User: The target is a Vigna (S)-ureidoglycine aminohydrolase cupin domain-containing protein: MSNVIEKLGLKIIRNPPEEMLTELGVRQWTRWSCPPKSFHWIYGFKETCYILEGKVKITIKNESVEIVAGDLVVFPKGMSCTWDILVAVDKHFSYA

The starting nanobody is: QVQLQESGGGLVQAGGSLRLSCAVSGSISSLNAVDWYRQAPGKQRELVASLIDNDITQYADSVKGRFTITRDNAKNTVYLQMNSLKPEDTAVYYCHAYKVDDDDDTDYDEYWGQGTQVTVSS

Predicted complex (target, then binder):
């Protein structure tokens, strides 16, 4: 992992090498898409996701981080956050 | 206080269908999401389907295209339509919901039903 950014409890790997995605099996994970929308989500399990398209602002207690296409993101179990989808999102995801 | 009551489980042959119901006491519209989980013997509980803000859906890959989550606001009920059932769908199915505090998005209440058994015979 050459570029790990930690913010708001998220781990973000921007534009990971394809070898990493292959080793994790990302391209075989469940796919999910959503148009621009705002909603709350609570992670019952740790989720690892890879953003194929889109831009999402993740907010916790008035602090935010944006995740964008090319990001591999780890959401810890128990995280409660607001998803603001600014550009329609398409992602792969897996629960640990 | 919200309470969830599941119904509609039972024994069904592979290829068959069942519809599970989750009756919500109190206002279903106050909930941020209503979900279905399942747990097979010896396995970890897994998320099967979510209905977020009444129109965003998410499904486990193993059930995509076969299961549909919907809600009926007049009946305060969420449904899981399960089609093309397989023996590996055998599990206790739990209704789950949460309500996030308006002022603190890290403060929330969770609600679980008691579960309903689904058994799919080959």
């Amino acid at each position: 992992m050459s570029n790990v950014i930690e913010k708001l409890g998220l781990k973000i790997i921007r534009n990971p090498p394809e070898e990493m995605l292959t080793e994790l099996g990302v391209r075989q994970w469940t796919r999910w898409s959503c148009p621009p929308k705002s909603f709350h989500w609570i992670y019952g399990f740790k989720e690892t996701c890879y953003i194929l398209e889109g831009k999402v602002k993740i907010t916790i207690k008035n602090e935010s981080v944006e995740i964008v296409a090319g990001d591999l993101v780890v959401f810890p179990k128990g995280m409660s956050c607001t998803w603001d989808i600014l550009v329609a999102v398409d992602k792969h995801f897996s629960y640990a | 206080q919200v309470q969830l009551q599941e119904s509609g489980g039972g024994l069904v042959q592979a290829g068959g269908s069942l519809r599970l119901s989750c009756a919500v006491s109190g206002s279903i519209s106050s909930l941020n999401a209503v979900d279905w989980y399942r747990q097979a013997p010896g396995k970890q509980r897994e998320l099967v389907a979510s209905l977020i803000d009444n129109d965003i859906t998410q499904y486990a890959d193993s059930v995509k295209g076969r299961f549909t989550i919907t809600r009926d606001n007049a009946k305060n009920t969420v449904y899981l339509q399960m089609n093309s059932l397989k023996p590996e769908d055998t599990a206790v199915y739990y209704c789950h919901a949460y309500k996030v505090d308006d002022d603190d998005d890290t403060d929330y209440d969770e609600y679980w039903g008691q579960g309903t058994q689904v058994t799919v015979s080959s």

Where do they meet?

Expert: Mostly on the target's strands. The nanobody's CDR2 and nearby framework cover an aromatic patch including target Trp32, Phe39 and Trp41, while CDR3 reaches target His40, Ile42 and Ser80. Numbering is sequential along each chain. All structures and binding effects here are computed estimates, untested by experiment.

User: What happens with isoleucine 52 to proline and tyrosine 98 to arginine in the nanobody?

Expert: This step is predicted to destabilize the complex greatly, leaving no reliable pose. Ile52 normally rests on target Phe39 and Trp41, while Tyr98 contacts target Trp41 and Ile42 and hydrogen-bonds to the His40 backbone. Proline may distort CDR2, and arginine may suit this nonpolar surface poorly.

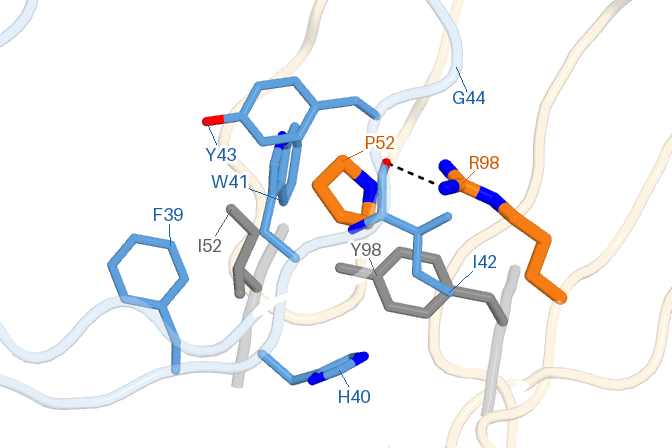
Isoleucine 52 to proline and tyrosine 98 to arginine (old gray, new orange) beside target Phe39 and Trp41 (blue). Throughout, dashed lines are the polar contacts of just the one model drawn; the text counts only contacts that most of the models share.

User: And tyrosine 98 to isoleucine with valine 100 to serine?

Expert: Strong destabilization is predicted, with no dependable placement. Losing the ring probably weakens packing on target Trp41, and serine may poorly replace valine against target His40.

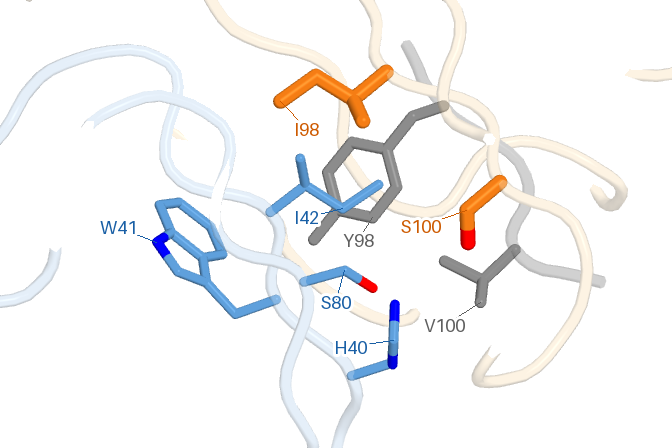
Tyrosine 98 to isoleucine and valine 100 to serine near target His40 and Trp41.

User: Glutamine 58 to histidine with aspartate 105 to proline?

Expert: These substitutions are predicted to destabilize the complex. His58 keeps glutamine's contact with target Trp32 and hydrogen bond to Tyr95, but misses Phe93. Pro105 retains a backbone hydrogen bond to target Ser80 while losing Ile60 and Lys61. Either loss could matter.

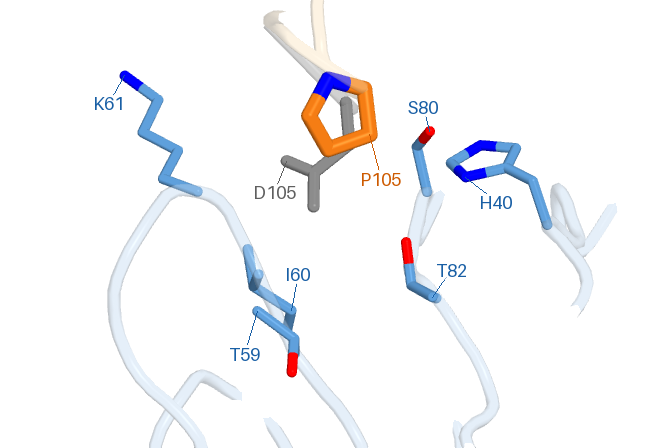
Aspartate 105 to proline near target Ile60, Lys61 and Ser80.

User: Aspartate 55 to isoleucine with glutamine 58 to serine?

Expert: The pair is predicted to destabilize the complex severely, and its geometry is uncertain. Isoleucine cannot keep Asp55's salt bridge to target Lys37, and serine is probably too short to reach target Tyr95.

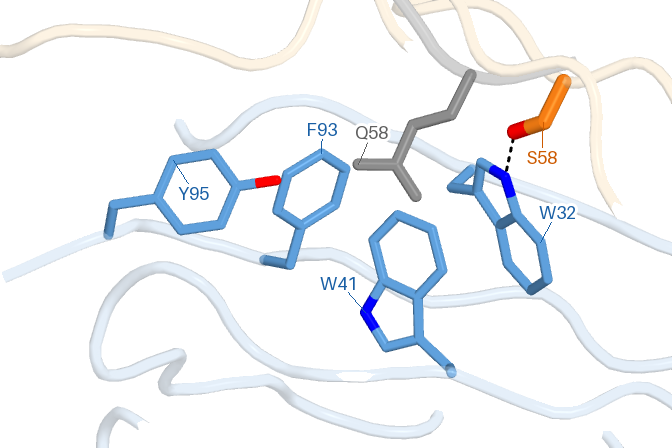
Glutamine 58 to serine near target Trp32, Phe93 and Tyr95.

User: What about aspartate 53 to asparagine and valine 100 to leucine?

Expert: Predicted stability is essentially unchanged, so the starting design remains the current lead. Asn53 settles against target Phe39, which aspartate only grazes, and Leu100 keeps the contact with target His40. Gains and losses elsewhere in CDR3 may cancel.

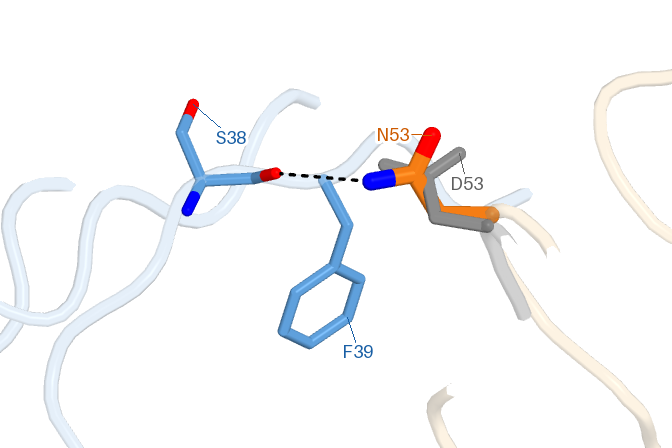
Aspartate 53 to asparagine near target Ser38 and Phe39.

User: Tyrosine 98 to phenylalanine and tyrosine 108 to phenylalanine?

Expert: Together they are predicted to destabilize the complex. Both rings keep their packing, with Phe108 on target Ile42 and Ser80. However, Phe98 lacks the hydroxyl for bonding to the target His40 backbone, and binder Leu47 loses touch with target Trp41.

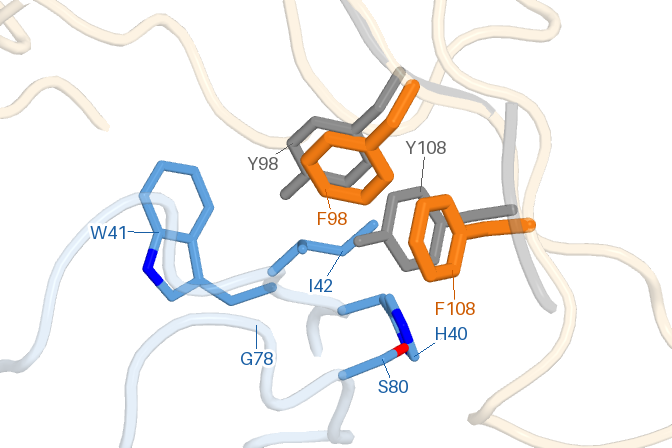
Tyrosines 98 and 108 to phenylalanine near target His40, Ile42 and Ser80.

User: Aspartate 55 to isoleucine with tyrosine 108 to tryptophan?

Expert: A large destabilization is predicted, without a trustworthy pose. Isoleucine removes the charge that pairs with target Lys37, and tryptophan may be too bulky beside target Ile42.

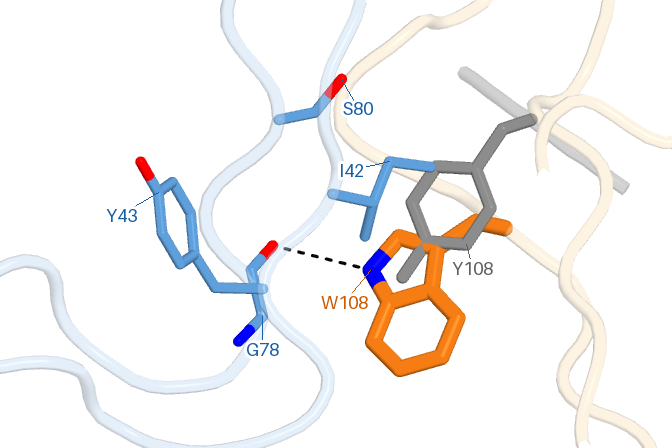
Tyrosine 108 to tryptophan near target Ile42 and Ser80.

User: Isoleucine 56 to asparagine with threonine 106 to isoleucine?

Expert: This step is predicted to destabilize the complex sharply, and no clear arrangement emerges. Ile56 normally nestles against target Cys34, Lys37 and Phe39, where a polar amide probably fits poorly. Replacing Thr106 beside target Lys61 may also contribute.

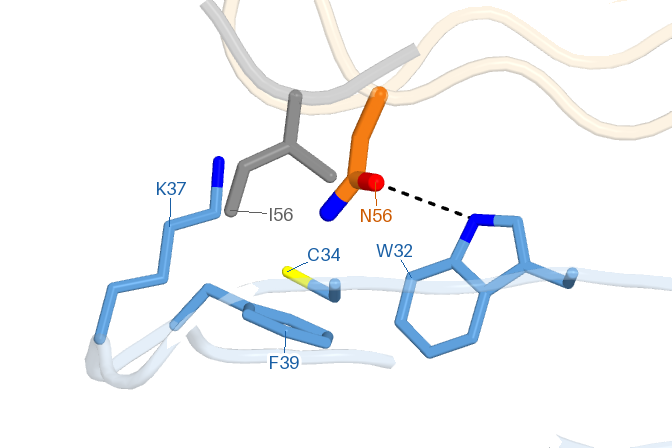
Isoleucine 56 to asparagine near target Cys34, Lys37 and Phe39.

User: Glutamine 58 to lysine and tyrosine 108 to aspartate?

Expert: The complex is predicted to be much less stable, with its contacts unresolved. Lysine may not reproduce glutamine's hydrogen bond to target Tyr95, and aspartate puts a charge in place of the ring covering target Ile42.

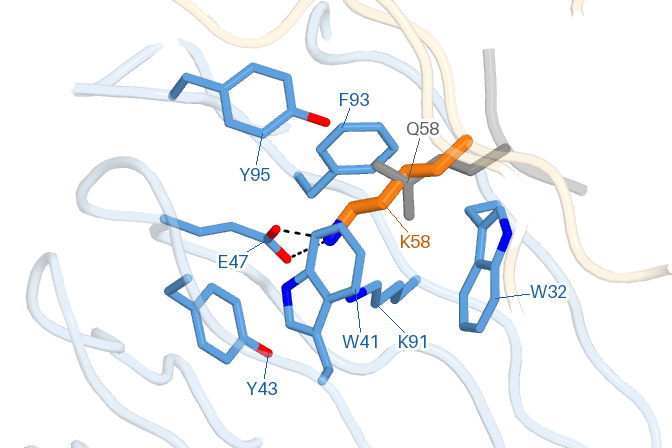
Glutamine 58 to lysine near target Trp32, Glu47 and Tyr95.

User: How about valine 100 to alanine and tyrosine 108 to asparagine?

Expert: They are predicted to destabilize the complex greatly. No reliable structure explains why, but both side chains shrink, plausibly uncovering target His40 and Ile42.

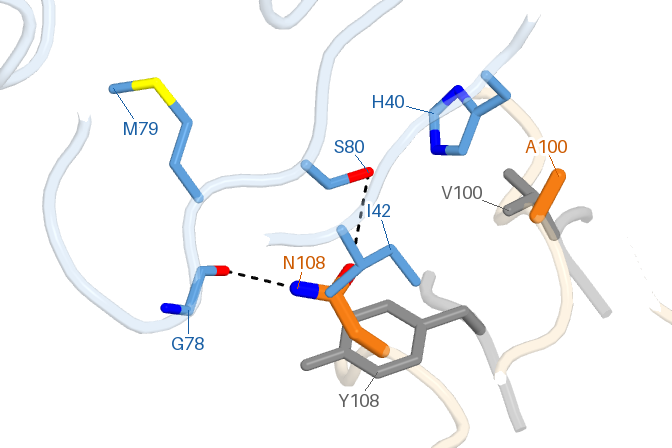
Valine 100 to alanine and tyrosine 108 to asparagine near target His40 and Ile42.

User: Aspartate 35 to asparagine with tyrosine 98 to phenylalanine?

Expert: This step is predicted to stabilize the complex, and both substitutions enter the current lead. Position 35, in CDR1, only brushes target Trp41 before and after. Phe98 trades the hydrogen bond to target His40 for packing against it. These contacts do not clearly explain the gain, though removing a charge beside target Trp41 may help.

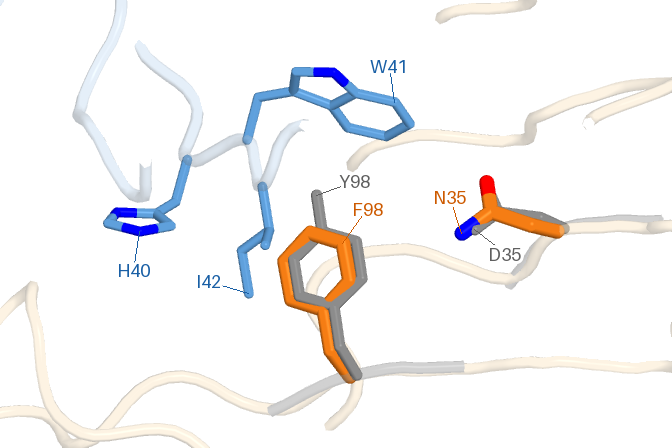
Aspartate 35 to asparagine and tyrosine 98 to phenylalanine near target His40 and Trp41.

User: From there, glutamine 58 to tyrosine and valine 100 to leucine?

Expert: Destabilization is predicted, so neither is kept. Tyr58 still lies against target Trp32 and Phe93 but loses the hydrogen bond to Tyr95. Leu100 still meets target His40, making position 58 the likelier cause.

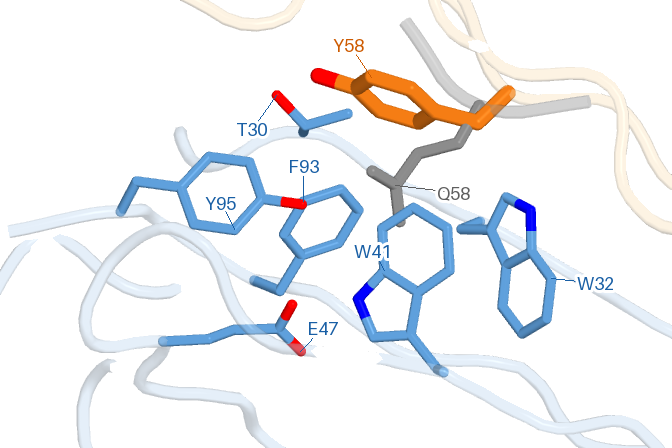
Glutamine 58 to tyrosine near target Trp32, Phe93 and Tyr95.

User: Glutamine 58 to arginine with phenylalanine 98 to tyrosine?

Expert: The pair is predicted to stabilize the complex and joins the current lead. Arg58 preserves glutamine's packing and hydrogen bond and adds a salt bridge to target Glu47, although target Lys91 puts a like charge nearby. Tyr98 restores the bond to the target His40 backbone. Either could account for the gain.

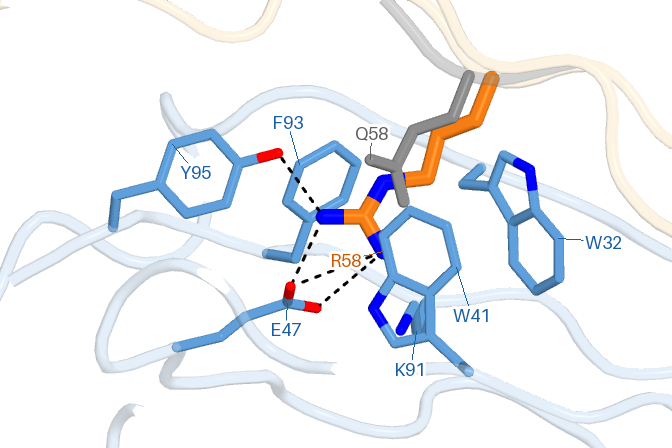
Glutamine 58 to arginine near target Glu47, Lys91 and Tyr95.

User: Asparagine 54 to leucine with threonine 106 to glutamine?

Expert: Stabilization is predicted, and both carry forward. Gln106 keeps threonine's contact with target Lys61, and the longer side chain hydrogen-bonds to the target Ser80 backbone. Binder Asp61 also gains a backbone hydrogen bond to target Thr30. Neither residue at 54 touches the target consistently, though an indirect effect remains possible.

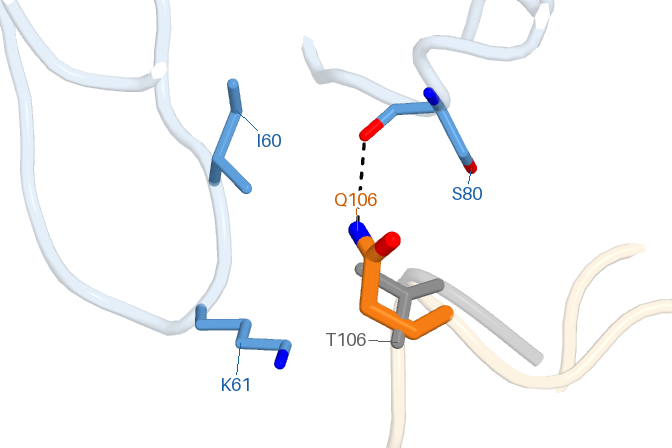
Threonine 106 to glutamine near target Lys61 and Ser80.

User: Aspartate 55 to glycine with tyrosine 108 to phenylalanine?

Expert: Relative to the current lead, this is predicted to destabilize the complex. Gly55 gives up the salt bridge to target Lys37, whereas Phe108 keeps target Ile42 and adds Ser80. The lost bridge seems the likelier cause, but the missing hydroxyl may matter too.

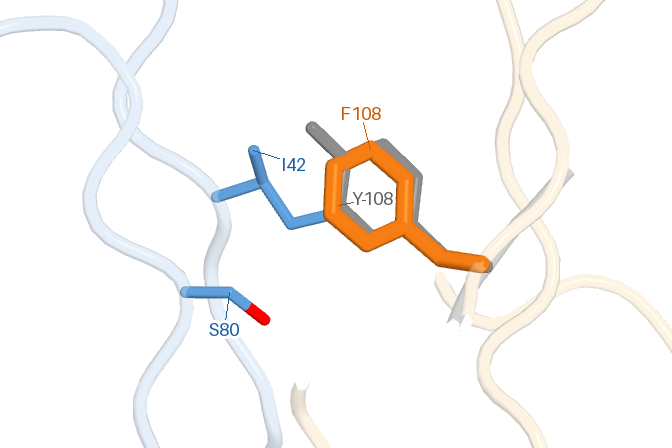
Tyrosine 108 to phenylalanine near target Ile42 and Ser80.

User: Isoleucine 52 to phenylalanine with tyrosine 98 to serine?

Expert: They are predicted to destabilize the complex heavily. Phe52 still meets target Phe39 and Trp41, but Ser98 scarcely reaches target Ile42, losing tyrosine's packing and its bonds to the target His40 and Ile42 backbone. A new salt bridge from binder Asp53 to target Lys37 apparently cannot compensate.

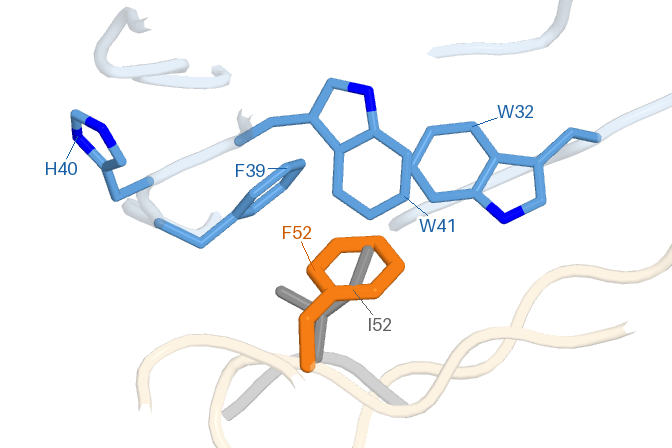
Isoleucine 52 to phenylalanine near target Phe39 and Trp41.

User: Which design is best overall?

Expert: The current lead: QVQLQESGGGLVQAGGSLRLSCAVSGSISSLNAVNWYRQAPGKQRELVASLIDLDITRYADSVKGRFTITRDNAKNTVYLQMNSLKPEDTAVYYCHAYKVDDDDDQDYDEYWGQGTQVTVSS

It carries aspartate 35 to asparagine, asparagine 54 to leucine, glutamine 58 to arginine and threonine 106 to glutamine. Its interface is confidently modelled, and the complex is predicted to be far more stable than at the start.

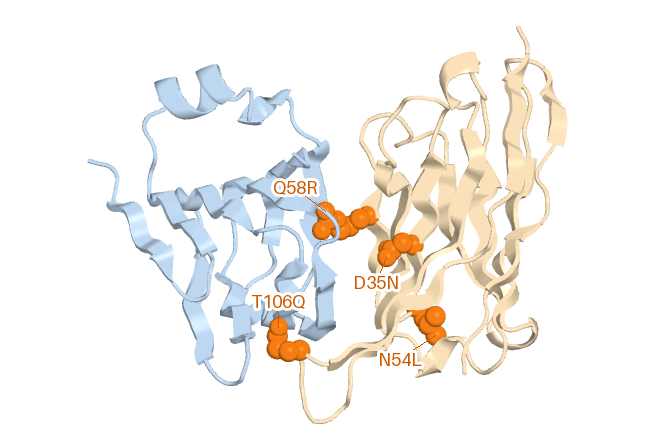
The final complex, target pale blue and nanobody pale orange, with changed side chains as orange spheres.

User: What does this target want from a binder?

Expert: The predictions favor nonpolar packing ringed by polar contacts, though paired substitutions leave individual roles inferred. In CDR2, they favor hydrophobic Ile52 and Ile56 on the target's aromatic patch, acidic Asp55 facing target Lys37, and a long, positive Arg58 that reaches target Glu47 while bonding to Tyr95. Neutral Asn35 in CDR1 may also help.

In CDR3, they favor an aromatic ring at 98 against target Trp41, valine or perhaps leucine at 100 on target His40, and Tyr108 on target Ile42. Polar Asp105 and Gln106 supply hydrogen bonds around target Lys61 and Ser80.

They disfavor designs that lose the ring at 98 or 108, remove the acid at 55, shrink 100, make 56 polar, or place proline at 52 or 105.